# Variants of an antibody Fv against an addiction module protein

The target was an addiction module protein from Gammaproteobacteria.

Target sequence: MSAQTLRQQVHHIADELPPEATWDDVLYQVELHASIERGLAQVRAGNTIPAEDVRAQLQAELKATQ

The binder was an antibody Fv, with heavy (HC) and light (LC) variable domains numbered sequentially along each chain.

Starting design: VH: QVQLVQSGAEVKKPGASVKVSCKAFYYTFTDYVIHWVRQAPGQGLEWVGWIRVGGGKTRYAQKFQGRVTMTRDTSISTAYMELSRLRSDDTAVYYCARQHEITLAITIGYWGQGTMVTVSS VL: DIQMTQSPSSVSASVGDRVTIACQASQSVSNYLNWYQQRPGKAPQLLIYKASNLQSGVPSRFSGSGSGTDFTLTINSLQPEDFATYYCQQGYYYPATFGGGTKLEIK

The predicted pose of the binder on its target:
């Protein structure tokens, strides 16, 4: 994971476009990058739920469906 | 740590439909694409399509267009693939799988355990 | 659809051997070529993405090379756990397509 500038990230999206890419694909990529950045800001600010509690909850739900 | 858990094996008659579920764990479900790939017994792999979980947009391989529907329920982190008008050559293991990284190119990083669908008369 | 041709279809080798597997696309797929390993009865697992990038957790004895139409997976110093079927896959054009597989068996 690199510490790239926004300009570098936008250039990377353009360089990675396959021949059948559409404007909807570009919009999706931009929205996804923004969502990940918002999530990373929450982690850095300490606004996260302990992973052990989340994993325990999901494992219990998985076991119940067997 | 990414985990995808699929529903159990199905046996169907020709002409029926099957709906396979795929529950996601340990990542933000709405951020990623889920692919569906199938493998007939003793055969190679065949891409069926994908769903962008966040918006629900889908893309299907042409051979499945009109018979396959991919959906998701974000409240329970679960993706679905429904295949209708089943025939014997639809017998296969069906995998759900998550896109590996944030790219437009198809790269599949994490796979469910697979769901065997058997279509027989 | 892009045809992906793998060779050989099977190979018999011993622990410690070096094996190369070839994959050829019917037209250029740039570097959007991935390699997967599938052990018997298991789901496939990603080994190499974008022709040459090693997936996290994959041993360094695996490597990939190539671009355009011709790609190679190399496994150095085979280990017992490497006996599996290997698939290449292009992700450049829809639909994504896979090679027919190469079954690597113990000699």
């Amino acid at each position: 994971m690199s510490a790239q500038t926004l300009r570098q990230q936008v250039h990377h999206i353009a360089d990675e476009l396959p021949p059948e890419a559409t404007w909807d694909d570009v919009l999706y990529q931009v929205e996804l990058h923004a969502s990940i950045e918002r999530g990373l800001a929450q982690v850095r600010a300490g606004n996260t739920i302990p992973a052990e509690d989340v994993r325990a909850q999901l494992q219990a739900e998985l076991k119940a469906t067997q | 740590q990414v985990q995808l858990v699929q529903s159990g094996a199905e046996v169907k008659k020709p002409g029926a439909s099957v709906k396979v579920s795929c529950k996601a764990f340990y990542y933000t479900f709405t951020d990623y694409v889920i692919h569906w790939v199938r493998q007939a017994p003793g055969q190679g792999l065949e891409w069926v399509g994908w769903i962008r979980v966040g918006g629900g947009k889908t893309r299907y391989a042409q051979k499945f267009q009109g018979r396959v529907t991919m959906t998701r329920d974000t409240s329970i982190s679960t993706a679905y693939m429904e295949l209708s008008r089943l025939r014997s050559d639809d017998t296969a293991v069906y995998y759900c799988a998550r896109q590996h990284e944030i790219t437009l190119a198809i790269t599949i990083g994490y796979w469910g355990q697979g769901t065997m669908v058997t279509v027989s008369s | 659809d892009i045809q992906m041709t793998q060779s050989p279809s099977s190979v018999s080798a011993s622990v410690g051997d070096r094996v190369t597997i070839a994959c050829q696309a019917s037209q250029s797929v740039s570097n959007y070529l991935n390699w997967y390993q599938q052990r018997p009865g298991k789901a496939p697992q990603l080994l190499i993405y974008k022709a040459s990038n090693l997936q996290s957790g994959v041993p360094s004895r695996f490597s990939g090379s190539g671009s355009g139409t011709d790609f190679t997976l190399t496994i150095n110093s085979l280990q017992p756990e490497d006996f599996a079927t290997y698939y290449c896959q292009q992700g450049y054009y829809y639909p994504a397509t896979f090679g027919g597989g190469t079954k690597l068996e113990i000699k």

All structures and binding outcomes below were computed rather than measured.

The target site comprised a loop, Leu17 to Ala21, and its flanking helices. Initially, HC Arg52, HC Lys57 and LC Lys50 formed salt bridges with target Asp25, Asp24 and Glu16, respectively. CDR-H1 and CDR-H3 met the helix bearing target Tyr28, Gln29 and Leu32, while CDR-L3 tyrosines lay against the loop. Each variant was compared with its parent sequence, the best design up to that point.

1. HC Asp31→Thr was tried, and predicted binding rose. In CDR-H1, the aspartate had rested against target Leu32, with a hydrogen bond to Ser35 and a backbone hydrogen bond to Tyr28. In a shifted pose, threonine only grazed target Tyr28, Leu32 and Asp53. These sparser contacts did not explain the gain, although shedding a negative charge near an acidic target may have helped. The mutation was kept.

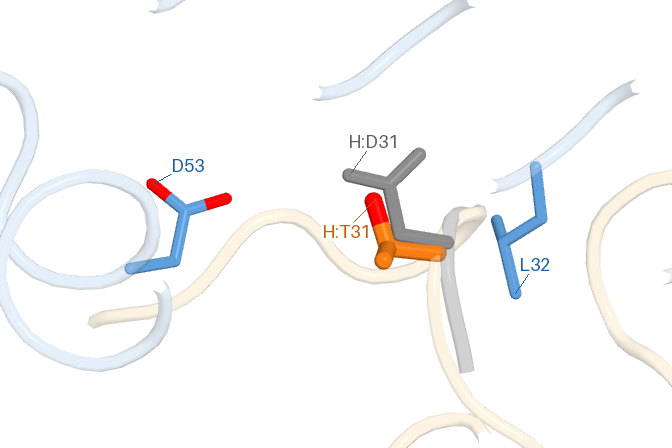
HC Asp31→Thr (old side chain gray, new orange) with target Leu32 and Asp53 (blue), the old binder superimposed on the new pose. Throughout, dashed lines are the polar contacts of just the one model drawn; the description keeps to bonds found in a majority of the models.

2. After HC Thr31→Asn and HC Arg52→Leu, predicted binding was far weaker. The CDR-H2 arginine had paired with target Asp25 and leaned on Tyr28. Leucine cannot form that salt bridge, a plausible cause, but the variant had no reliable pose and the two effects could not be separated. Neither mutation was retained.

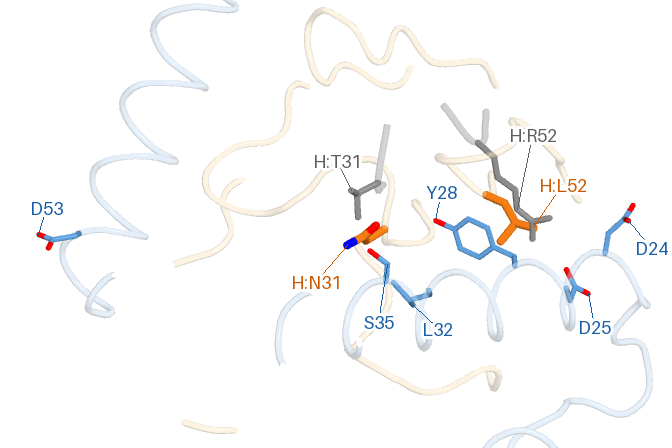
HC Thr31→Asn and HC Arg52→Leu with target Asp25, Tyr28, Leu32 and Asp53.

3. Under HC Tyr32→Phe and LC Leu54→Ile, computed affinity held about steady. The tyrosine had only brushed target Asp53, and phenylalanine, which lacks its hydroxyl, found no lasting contact as the pose moved. Neither LC side chain engaged the target consistently, so apparently little was at stake. The parent sequence stood.

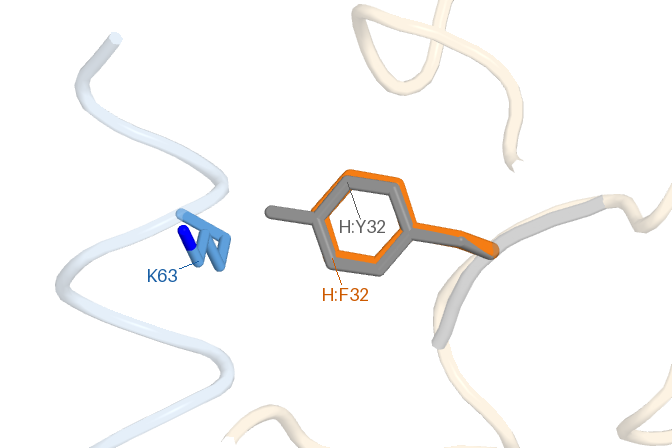
HC Tyr32→Phe with target Lys63, the old binder superimposed on the new pose.

4. HC Arg52→Tyr with HC Lys57→Asn amounted to a large loss in predicted binding. Both CDR-H2 salt bridges, to target Asp25 and Asp24, were given up, and the variant could not be placed with confidence. Neutral polar side chains were probably poor substitutes opposite two adjacent carboxylates. The variant was discarded.

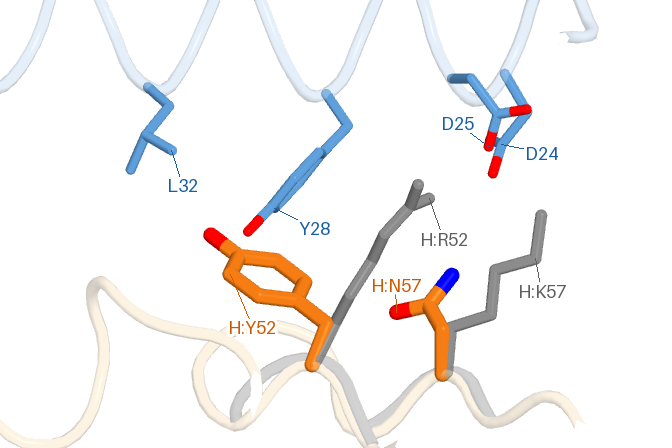
HC Arg52→Tyr and HC Lys57→Asn, superimposed on the earlier pose, with target Asp24, Asp25 and Tyr28.

5. The binder received HC Arg52→Phe and HC Thr103→Tyr, and the predicted outcome was a steep decline. No dependable pose emerged. Phenylalanine might in principle stack with target Tyr28, but it cannot balance the charge of Asp25. In CDR-H3, the threonine had lightly touched target His12 and Gln29, and the bulkier tyrosine may have added a penalty. Both mutations were dropped.

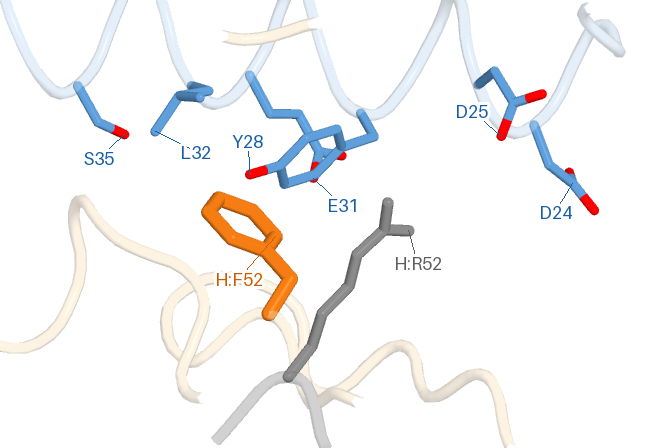
HC Arg52→Phe with target Asp24, Asp25 and Tyr28.

6. When HC Ile102→Leu was tried, modelled binding stayed about level. The CDR-H3 isoleucine had lain against target Leu32, His33 and Ile36. In an altered pose, leucine kept only the Leu32 contact and the backbone hydrogen bond to target Gln29, suggesting that the other packing was dispensable. Isoleucine remained.

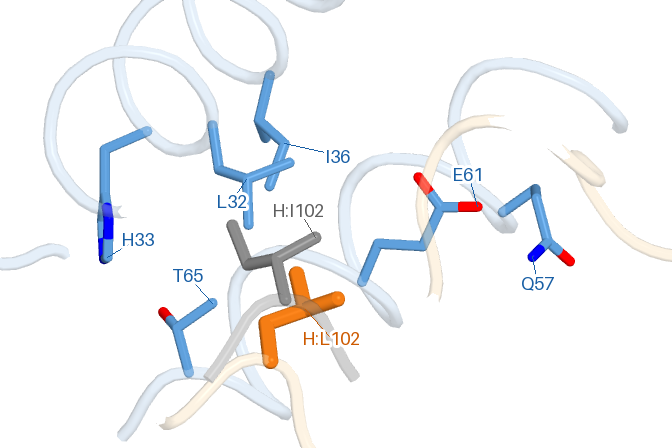
HC Ile102→Leu with target Leu32, His33 and Ile36.

7. Binding after HC Thr31→Asp and HC Arg52→Tyr was predicted to be much weaker, with no trustworthy pose. The first mutation restored the less favorable starting residue, while the second removed the arginine that held target Asp25 and Tyr28. Both made the binder more negative opposite an acidic surface, and both may have contributed. Neither was kept.

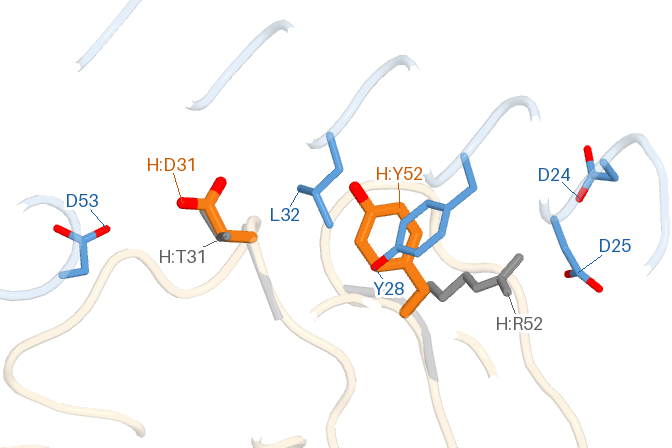
HC Thr31→Asp and HC Arg52→Tyr, superimposed on the earlier pose, with target Asp25, Tyr28, Leu32 and Asp53.

8. With HC Leu104→Asp, expected affinity fell sharply. This CDR-H3 leucine had nestled among target Pro18, Asp25 and Gln29, where the loop meets the helix. The variant's pose was too uncertain to read, but aspartate probably sacrificed nonpolar packing and brought a repelling charge close to target Asp25. Leucine was retained.

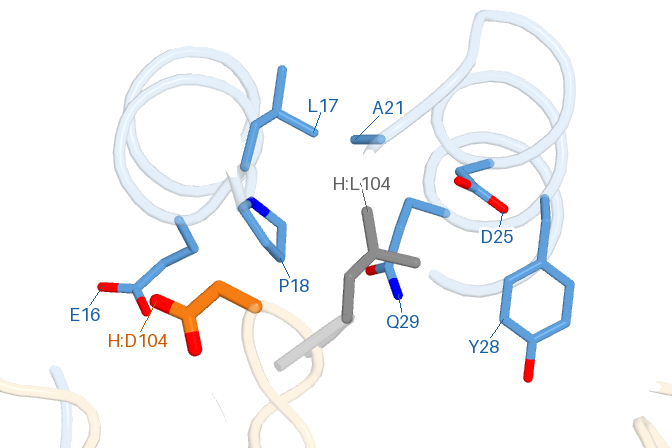
HC Leu104→Asp, superimposed on the earlier pose, with target Pro18, Asp25 and Gln29.

9. HC Tyr26→Asn was essentially neutral for predicted binding. The pose moved, exchanging tyrosine's glancing contact with target Glu52 for an equally faint one between asparagine and target Asp53. The ring seemed to contribute little at this edge of CDR-H1. The parent sequence was unchanged.

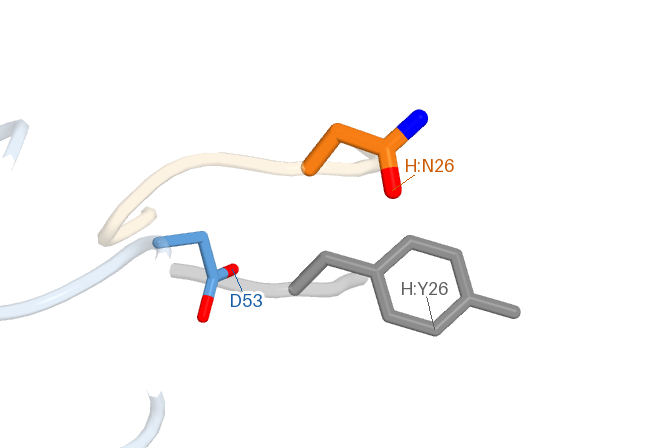
HC Tyr26→Asn with target Asp53.

10. The mutation HC Gly54→Leu was introduced, and computed binding improved. Glycine, which has no side chain, had made no persistent contact, whereas leucine reached from CDR-H2 to target Glu31 and Leu32. Covering more of this helix with a nonpolar group likely helped, though the pose also shifted and brought HC Thr103 against target Glu16. This variant became the parent sequence.

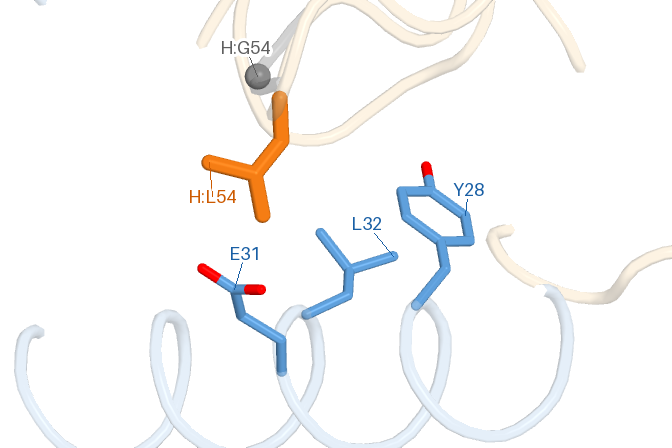
HC Gly54→Leu with target Tyr28, Glu31 and Leu32, the old binder superimposed on the new pose.

11. HC Tyr26→Gly was tried, and predicted binding scarcely changed. Neither residue maintained contact with the target. Tolerance of losing the whole side chain agreed with the peripheral role inferred from variant 9. The mutation was not carried forward.

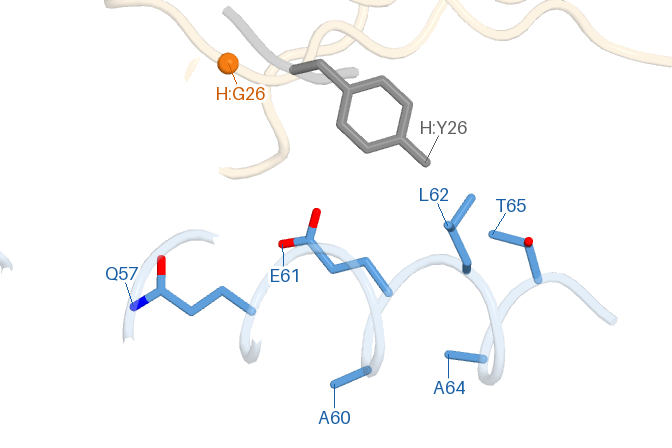
HC Tyr26→Gly with target Gln57, Glu61 and Ala64.

12. After HC Thr28→Glu and HC Ile102→Phe, modelled binding was weaker. The CDR-H1 threonine had skimmed target Asp53 and Gln57, while glutamate had no stable partner in the altered pose. Phenylalanine preserved the backbone hydrogen bond to target Gln29 and the Leu32 contact, but traded His33 for Ile36. The added negative charge, the larger ring or both could have been responsible. The variant was set aside.

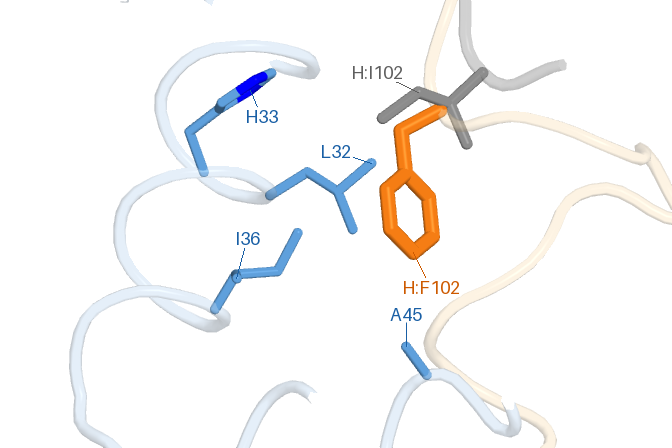
HC Ile102→Phe with target Leu32, His33 and Ile36.

13. Under HC Glu101→Ile, predicted affinity was about the same. The CDR-H3 glutamate had lacked a regular target partner, and isoleucine just reached target Ala64. As the pose changed, HC Thr28 and HC Thr31 gained hydrogen bonds to target Glu61, with HC Thr31 also packing against it, while HC Thr103 lost its packing with target Glu16. These effects may have cancelled. The parent sequence stood.

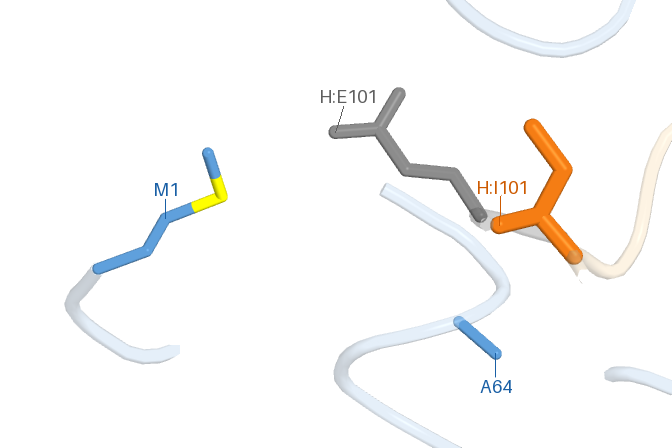
HC Glu101→Ile with target Met1 and Ala64.

14. HC Tyr26→Arg with HC Arg52→Leu was a severe loss for predicted binding and left no credible pose. HC position 26 had no steady contact and had tolerated other residues, although arginine was not tested there alone. The likelier cause was therefore losing the hold of HC Arg52 on target Asp25 and Tyr28, which a positive charge elsewhere did not offset. Neither mutation was kept.

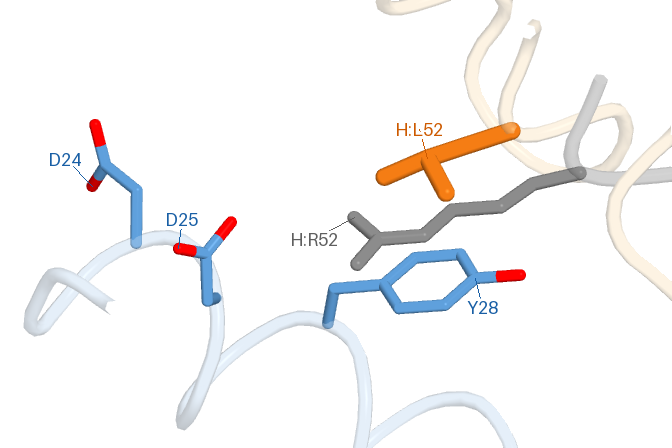
HC Arg52→Leu with target Asp24, Asp25 and Tyr28.

15. Two mutations were made, HC Thr31→Asn and HC Glu101→Gly, and predicted binding improved. Threonine had made only marginal contact with target Tyr28, Leu32 and Ile36. In a new pose, asparagine lay against target Ile36 and Glu61 and hydrogen bonded to the latter, as suits an amide facing a carboxylate. Neither residue at HC position 101 held the target, but glycine removed a negative charge and may have let CDR-H3 adjust. The gain could not be assigned to either mutation alone, and both were kept.

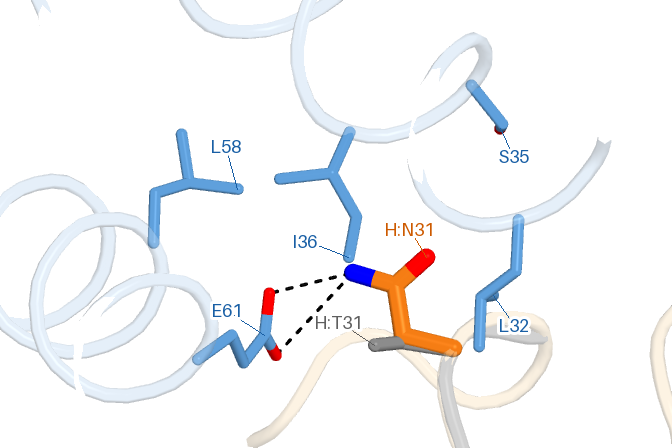
HC Thr31→Asn with target Leu32, Ile36 and Glu61, the old binder superimposed on the new pose.

The best design overall was variant 15, which differed from the start by HC Asp31→Asn, HC Gly54→Leu and HC Glu101→Gly. Its predicted binding was far stronger than that of the start, and its interface was modelled with moderate confidence.

Final design: VH: QVQLVQSGAEVKKPGASVKVSCKAFYYTFTNYVIHWVRQAPGQGLEWVGWIRVLGGKTRYAQKFQGRVTMTRDTSISTAYMELSRLRSDDTAVYYCARQHGITLAITIGYWGQGTMVTVSS VL: DIQMTQSPSSVSASVGDRVTIACQASQSVSNYLNWYQQRPGKAPQLLIYKASNLQSGVPSRFSGSGSGTDFTLTINSLQPEDFATYYCQQGYYYPATFGGGTKLEIK

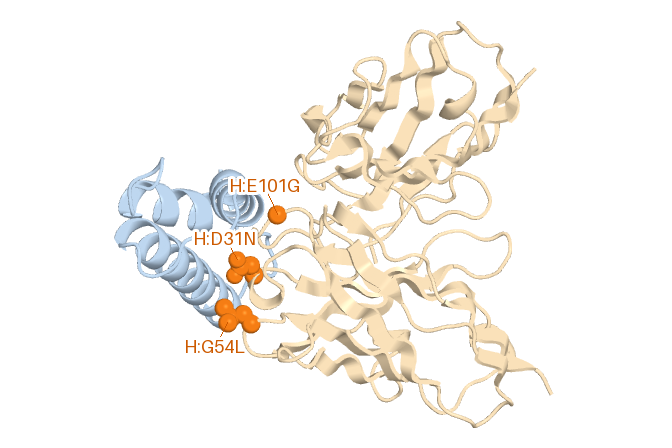
The whole final complex, with the target pale blue, the binder pale orange and side chains that differ from the start as orange spheres.

Against this target, the predictions favored positive charges placed directly opposite acidic residues: HC Arg52 at target Asp25, HC Lys57 at target Asp24 and LC Lys50 at target Glu16. The evidence was strongest for HC Arg52, since every variant lacking it fared far worse, though each carried a second mutation.

Along the central helix, they favored aliphatic side chains: leucine at HC positions 54 and 104, and isoleucine or leucine at 102. Neutral polar residues suited HC position 31, and in the final model HC Asn31 and HC Tyr32 both hydrogen bonded to target Glu61. LC Tyr92, Tyr93 and Tyr94 covered target Pro18 to Glu20, and LC Tyr32 bonded to target Glu16, but these residues, like LC Lys50, were never varied.

The predictions argued against replacing HC Arg52 with leucine or an aromatic residue, and against acidic side chains facing this acidic site, especially aspartate at HC positions 104 and 31.